# Designing a minibinder against FlgF

The binder covered a largely hydrophobic surface on the flagellar basal-body rod protein FlgF, formed by two helices, one from near each end of the chain, and an adjoining loop. It was a three-helix minibinder of 63 residues that started out facing the target with helices 1 and 3.

Target sequence: MENALLVGLSRQVALARELDIVANNIANLNTTGFKSDGALFEEYIGQTARAADLSGKDARVSFVRDRATWVDLSQGTLERTGNALDVAIEGSGFFAVQTPRGERYTRNGAFQVNAAGELVTSEGYQVVGASGPIRFQAKDRDISISLDGTISVREGAEAAKESQRGKIRVVQFDRASQLQKDGAGTFSAPDGVTPQPADATKTRTVQGSIEKSNVRSVVEMTRMIEVTRSYTQVAQLLQQQSEMQRSAIEKLADVPA

Starting binder sequence: MSPFLKESMEEAIPELEEMSGDNPELIELVKEFKDELYSEDSSDEDVFSFLARVLRKIIKSIQ

Structure prediction before any mutation:
């Protein structure tokens, strides 16, 4: 009846949203530090007999409510690259970066040095050190990043002279589930969600590696096919109902008066 | 491309063909996906991108 049509249309909207989420996860399969998204749905049983135009005793009509997306913050696989400016976080936590919109957080440790000598992300956002920006000199060589994030270099031709350039700031959050994606692999913290220093006993920075996306490709692929199949089935049921209504009208019009 | 992914994609082909129905554009797209799946130069990313395109086109054809 009309409630069944509304449930079907609601389900199509939810499935289309889920398809977009899964497709985005797959598109980021090879995005460094990417954390997969999921759709959070609540299903509830509505009492349809209480609406003005509805009659009947069917108290079990399910509506899908899209409450929000959520982010899977589980550790992605660490891949060795051999690049001295590639850094991965082993454990929980985030790198802090400075953007025009303020401080943001990322798991993407594919860093580079810009023309001003600053440590930046691939998007050009400045990587925040424990004591402020991290800068290198043109003569700096053999960049070494320790497990605690301390950055050491060898200056110029003086091969025995080592200098520290700073320490990569790694933070964690008591309420990491409240972090919001804001583009290009960064997260923002809403008001009242403050970063804490990462637990040094559980968190390490690993030079020469990147954290791969935590997207599980076969799982996402299977889900995408299932969602599409479900969408198609609901669409067919809705079309069949529409065709039955048209056929009933045509048969009434064809009956000789 | 990993053997596990390829086997999983091969198992999905009949389902993609069923969802195509009699739509000539979708039938051709699924055929192109099969060609990509069996190409010697295809990466996992290429196959996933193609699959996503096929499934989005199936959804769009219903809308």
């Amino acid at each position: 009846m009309e409630n069944a049509l509304l449930v079907g249309l609601s389900r199509q909207v939810a499935l289309a949203r889920e398809l977009d989420i899964v497709a985005n996860n797959i598109a980021n399969l090879n995005t460094t530090g990417f954390k997969s998204d999921g759709a959070l749905f609540e299903e509830y049983i509505g009492q349809t007999a209480r609406a003005a135009d509805l009659s009947g005793k069917d108290a079990r009509v399910s509506f899908v409510r899209d409450r929000a997306t959520w982010v899977d913050l589980s550790q992605g696989t660490l891949e060795r690259t051999g690049n001295a400016l590639d850094v991965a976080i082993e454990g929980s936590g985030f790198f802090a970066v400075q953007t025009p919109r303020g401080e943001r957080y990322t798991r993407n440790g594919a860093f580079q040095v810009n023309a001003a000598g600053e440590l930046v992300t691939s998007e050009g956002y400045q990587v925040v050190g424990a004591s402020g920006p991290i800068r290198f000199q043109a003569k700096d060589r053999d960049i070494s990043i320790s497990l605690d994030g301390t950055i050491s270099v060898r200056e110029g031709a003086e091969a025995a002279k080592e200098s520290q350039r700073g320490k990569i700031r790694v933070v964690q959050f008591d309420r990491a589930s409240q972090l919001q994606k804001d583009g290009a692999g960064t997260f923002s913290a809403p008001d009242g969600v403050t970063p804490q220093p990462a637990d040094a006993t559980k968190t390490r920075t690993v030079q020469g590696s990147i954290e791969k996306s935590n997207v599980r490709s076969v799982v996402e692929m299977t889900r995408m096919i299932e969602v599409t199949r479900s969408y198609t089935q609901v669409a067919q049921l809705l079309q069949q109902q529409s065709e039955m209504q048209r056929s009933a009208i045509e048969k009434l019009a064809d009956v000789p008066a | 491309m990993s053997p596990f992914l390829k086997e999983s994609m091969e198992e999905a082909i009949p389902e993609l063909e069923e969802m195509s129905g009699d739509n000539p554009e979708l039938i051709e797209l699924v055929k192109e996906f099969k060609d990509e799946l069996y190409s010697e130069d295809s990466s996992d990313e290429d196959v996933f991108s193609f699959l996503a395109r096929v499934l989005r086109k199936i959804i769009k054809s219903i809308q």

All structures and binding outcomes here came from computer prediction, and none was measured experimentally. Each design added substitutions to the baseline, meaning the best binder up to that point.

## The surface around target T228

The first design was E15H+L55E+I62G. On helix 1, E15 had touched target I225 and R229; on helix 3, L55 had rested against target M224, I225 and T228, and I62 against Y231, T232 and A235. Predicted binding was weaker, and the complex could not be modelled reliably. Putting a charge on a hydrophobic surface and removing a side chain may both have hurt.

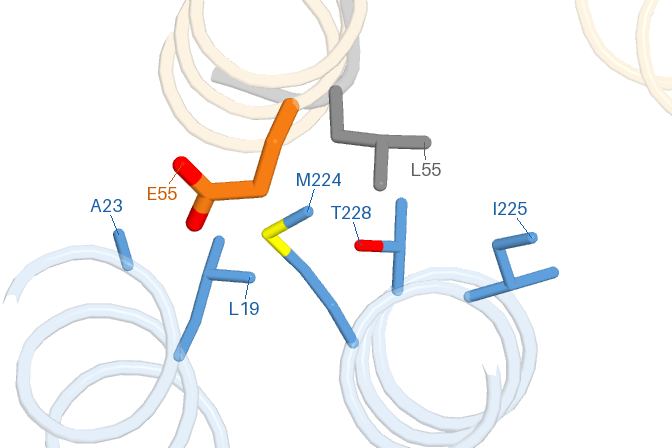
L55E laid onto the earlier pose near target M224, I225 and T228, with the old side chain gray, the new one orange and target residues blue. Here and below, any dashes link polar atoms that lie close in one sampled model; the discussion ignores those that don't recur across predictions.

E15V changed only the glutamate beside target I225 and R229. Predicted binding was far stronger, and this became the baseline. The pose shifted: V15 met target T228 and R229, and binder E11 reached I225 and R229, although binder E45 lost its hydrogen bond to N30. A compact nonpolar side chain probably suited the threonine's methyl group and the arginine's aliphatic stem better than a carboxylate did.

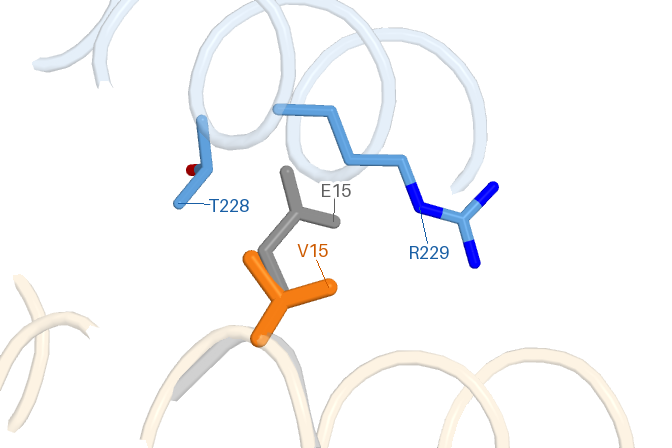
E15V beside target T228 and R229, with the old binder laid onto the new pose.

## The central patch and its borders

L51Y replaced a helix 3 leucine that lay among target I26, M221 and M224. The result was a much poorer predicted binder with no dependable placement. This spot between the target helices probably lacked room for a ring and its hydroxyl.

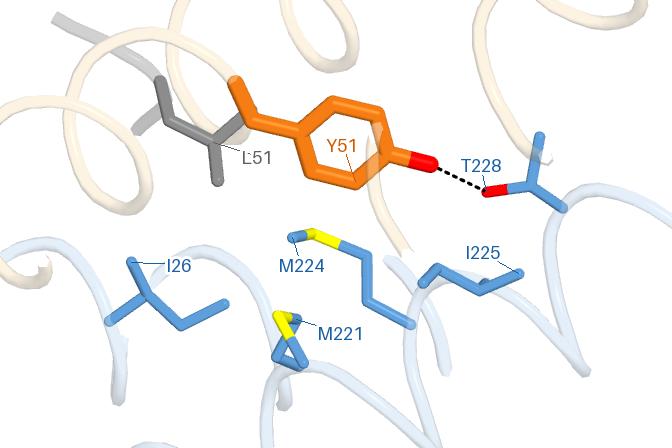
L51Y among target I26, M221, M224, I225 and T228.

In S8A+E11D+Q63N, helix 1 residue S8 had touched target M221, while E11 had touched I225 and formed a salt bridge with R229. The terminal Q63 had no lasting partner. Predicted binding fell sharply, leaving the pose uncertain. Aspartate may have been too short to do the glutamate's job, though that substitution was not isolated.

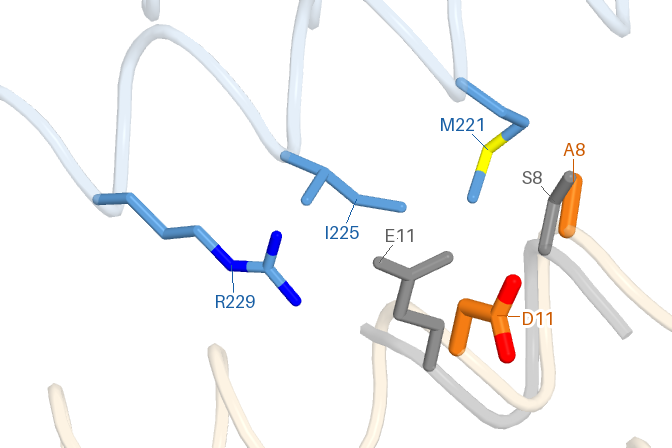
E11D and S8A near target M221, I225 and R229.

V15Y+E45L+L55V altered the valine against target T228 and R229, plus helix 3 residues E45, next to target N30, and L55, now against A23 and M224. It was a far poorer predicted binder, without a trustworthy pose. Crowding at position 15 and lost reach at 55 were both plausible causes.

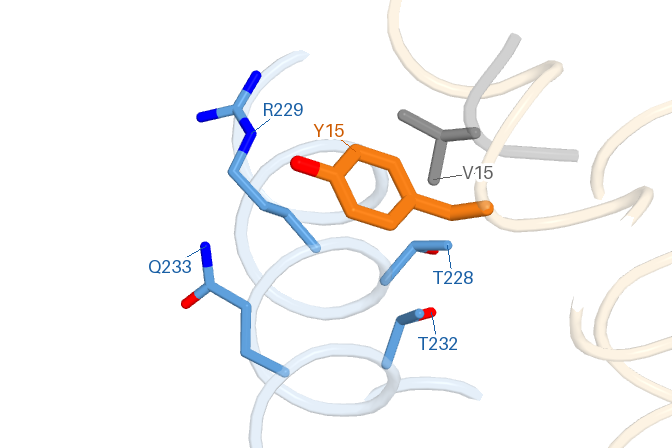
V15Y near target T228, R229, T232 and Q233.

Next came A12P+E18Q+R56Y. On helix 1, A12 had contacted target I225, and E18 had touched T232 and hydrogen-bonded to Q236; R56 on helix 3 had only grazed target A23, N24 and A27. Predicted binding was much weaker, and no clear arrangement emerged. Proline, which disrupts helical backbone hydrogen bonds, was the likeliest culprit.

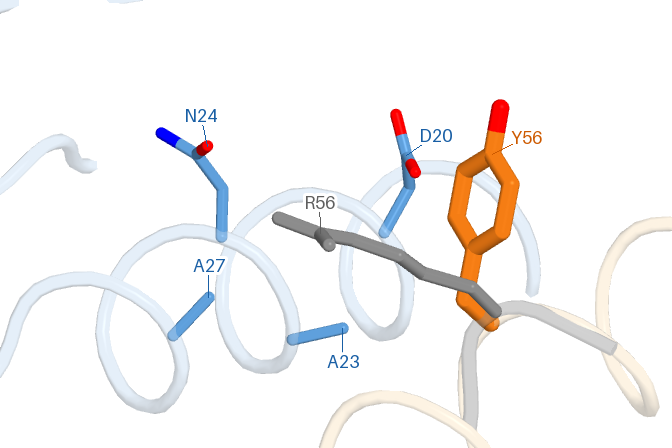
R56Y laid onto the earlier pose near target D20, A23, N24 and A27.

M9V+M19I+L51W changed the helix 1 methionines, M9 against target M221 and M19 against T228 and Y231, along with the leucine among target I26, M221 and M224. Predicted binding again dropped steeply, with no credible pose. As with L51Y, a ring may have overfilled the center, though the lost methionines could also have mattered.

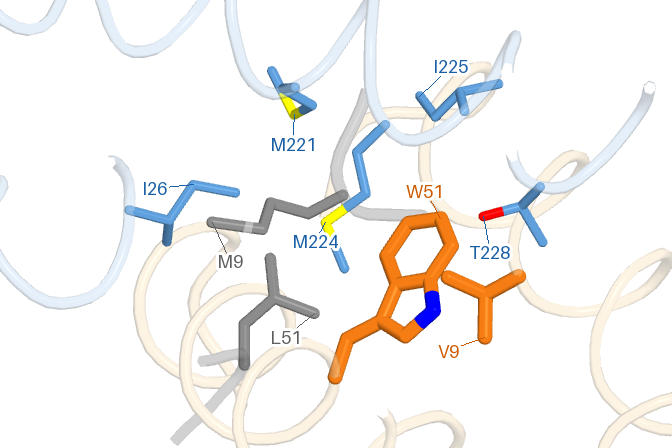
L51W and M9V near target I26, M221, M224 and I225.

L5I+L55I+I59V kept all three positions aliphatic. L5 on helix 1 had touched target S217 and V218; on helix 3, L55 had touched target A23 and M224, and I59 had touched L19 and D20. This was a much poorer predicted binder. I5 traded target S217 for M221, I55 added target L19, V59 kept the same partners, and binder A12 lost I225. These contacts did not explain so large a drop, but the added β-branching may have strained the helices.

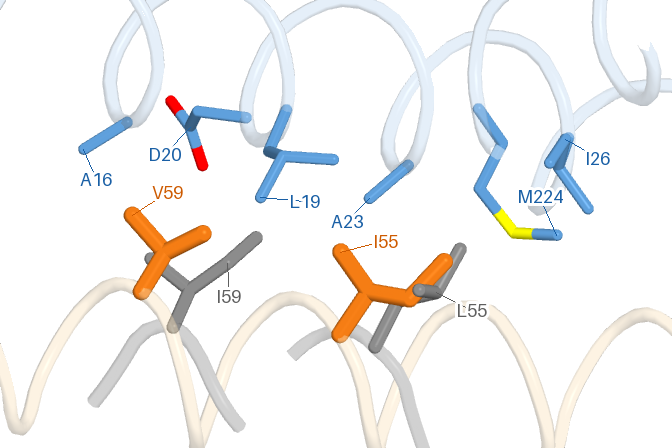
L55I and I59V near target L19, D20, A23 and M224.

## The ends of the interface and the face of helix 1

M19Q replaced the helix 1 methionine lying against target T228 and Y231. Predicted binding was far weaker, and the binder's position became unreliable. Since glutamine is similar in length, nonpolar character was probably what this site needed.

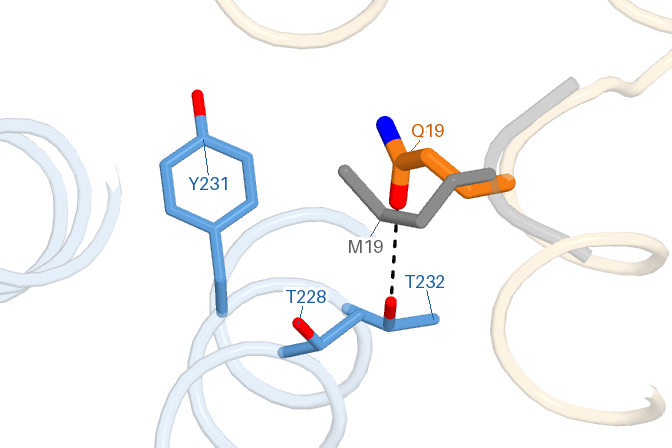
M19Q beside target T228, Y231 and T232.

I62L altered the residue at the end of helix 3 that touched target Y231. It gave a poorer predicted binder. Leucine still met Y231, while binder E11 no longer rested against target R229; the local contacts offered no clear explanation.

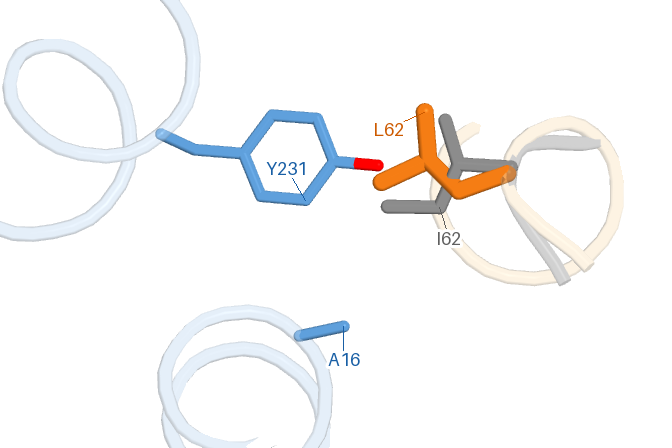
I62L between target A16 and Y231.

M9Y put a ring where the helix 1 methionine had met target M221. Predicted binding weakened greatly. The tyrosine still reached M221, but binder L5 lost target V218, and E11 no longer lay against I225 and R229. The rigid ring may have nudged helix 1 out of position.

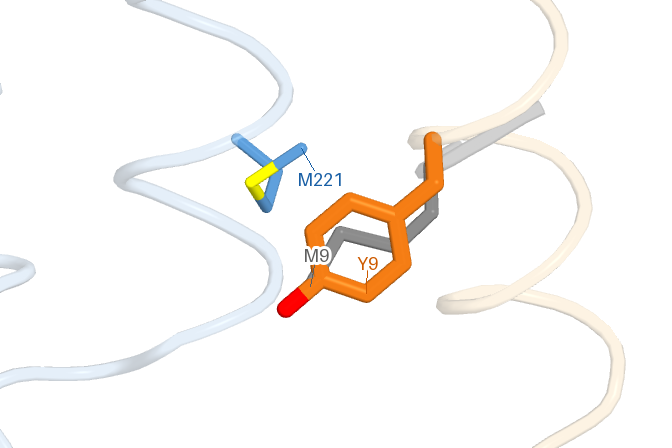
M9Y next to target M221.

E45Y changed the helix 3 glutamate beside target loop residue N30. The design was a poorer predicted binder. Y45 touched both L29 and N30, yet binder F4 and L5 lost target V218, and E11 loosened against R229. The extra loop contact apparently came at the expense of helix 1.

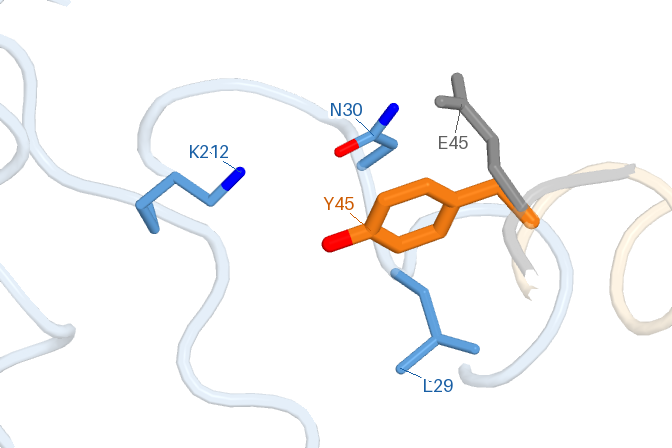
E45Y near target L29, N30 and K212.

A12G removed the helix 1 methyl group that touched target I225. Weaker predicted binding followed. Glycine only brushed target M224 and I225, and binder E11 lost both I225 and its salt bridge to R229. A small gap and a more flexible helix were likely reasons.

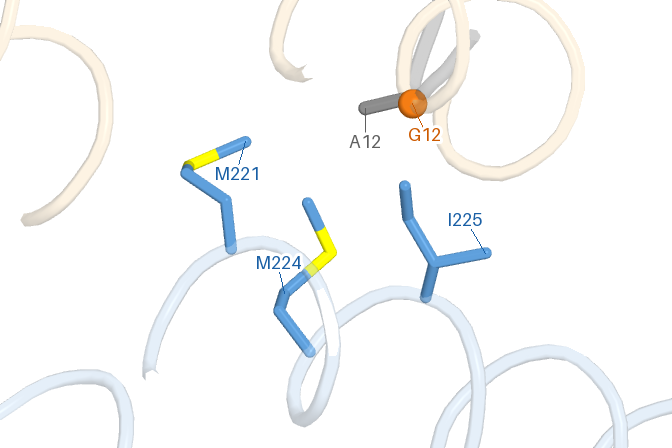
A12G near target M221, M224 and I225.

## Around target M221 and M224, and the flank of helix 3

F33W enlarged a helix 2 residue that had made no consistent contact with the target. Predicted binding was stronger, and the design became the baseline. W33 reached target M224, and binder F4, E18 and R56 picked up M221, Q236 and A23 respectively, while binder L5 and M9 lost their contacts. The larger ring may have extended the hydrophobic face or repacked the binder's core.

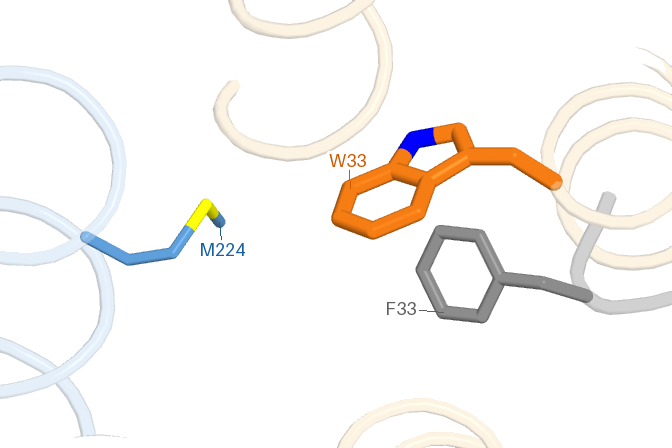
F33W beside target M224.

F4N+S8L+V54A followed. On helix 1, F4 had touched target V218 and M221, and S8 had touched M221; V54 on helix 3 had no regular target partner. This better predicted binder was carried forward as the baseline. L8 spanned target V218, M221 and I225, N4 only skimmed V218, and A54 stayed off the interface. Binder L5 and M9 regained their contacts, while W33 lost target M224, E18 lost Q236 and R56 lost A23. Leucine plausibly covered this nonpolar stretch better than serine, but no substitution was tested separately.

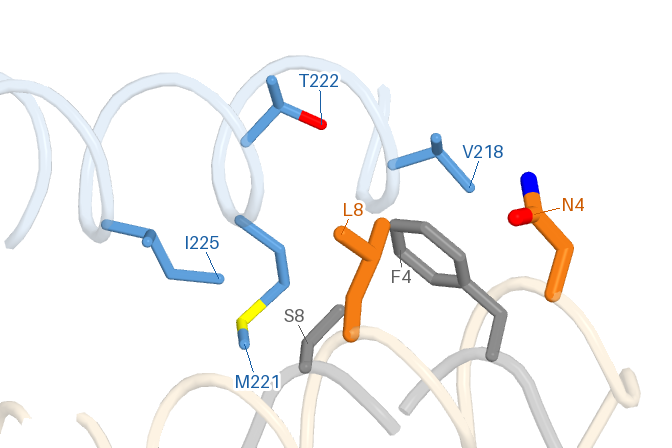
S8L and F4N near target V218, M221, T222 and I225.

I62L was tried on this baseline, where the isoleucine touched target A16 and Y231. Predicted binding was essentially unchanged, so isoleucine stayed. L62 kept only Y231, and binder L8 lost target I225. The effect of this swap seemed to depend on the surrounding sequence.

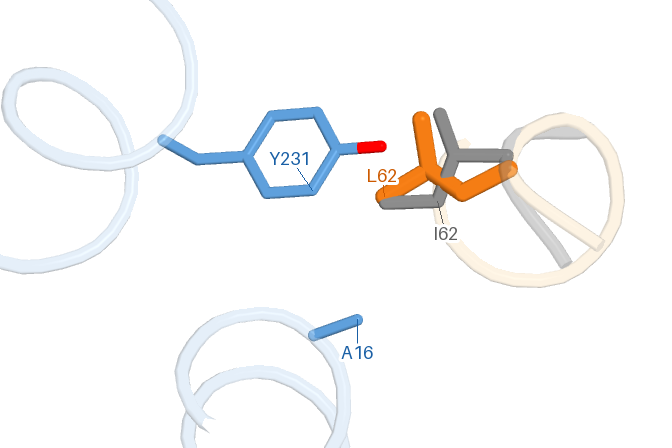
I62L beside target A16 and Y231.

In L16Y+L51H+R56T, binder L16 on helix 1 had touched target M224, and L51 had lain among I26, M221 and M224. R56 had formed a salt bridge with target D20 and a hydrogen bond to N24. Predicted binding was much weaker, with no well-defined pose. Polar rings in the hydrophobic center and the loss of the arginine could each have contributed.

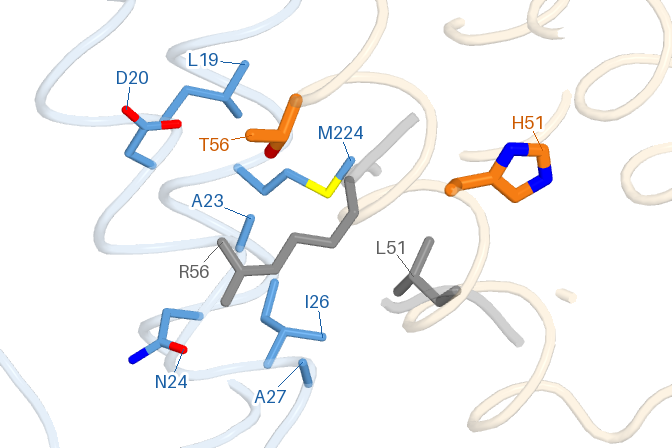
L51H and R56T near target D20, N24, I26 and M224.

## What the target wants from a binder

The best design carried F4N+S8L+E15V+F33W+V54A. It was a far better predicted binder than the start, with a confidently modelled interface.

Final binder sequence: MSPNLKELMEEAIPVLEEMSGDNPELIELVKEWKDELYSEDSSDEDVFSFLARALRKIIKSIQ

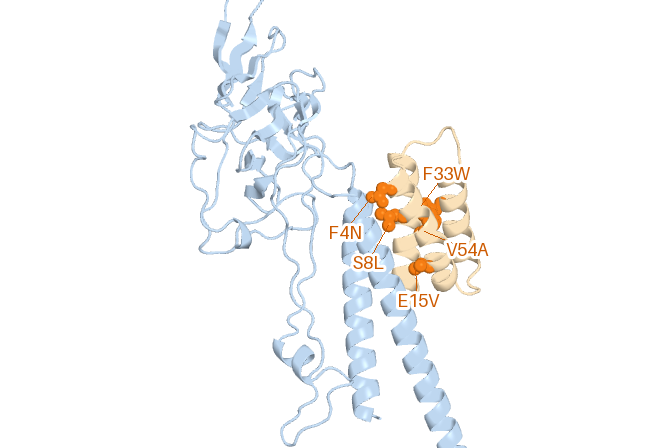
The final complex, with the target pale blue, the binder pale orange and side chains that differ from the start as orange spheres.

The predictions favored a continuous nonpolar face. Binder L5, L8, M9, A12 and L16 covered the target helix from S217 to I225, and V15 and M19 continued over T228 to Y231. On helix 3, F48, L51 and L55 bridged the two target helices, with I59 and I62 beyond them. Charged residues bordered this face, including binder R56 paired with target D20, and E45 beside N30.

Single substitutions gave the clearest guidance, favoring valine at binder position 15, tryptophan at 33, and retention of M9, A12, M19 and L51. Leucine at 8 helped only as part of a combination, as far as these designs could show. The predictions argued against tyrosine at 9, 45 or 51, glycine at 12 and a polar amide at 19, and, less certainly, against proline in helix 1 or a charged or β-branched residue at 55.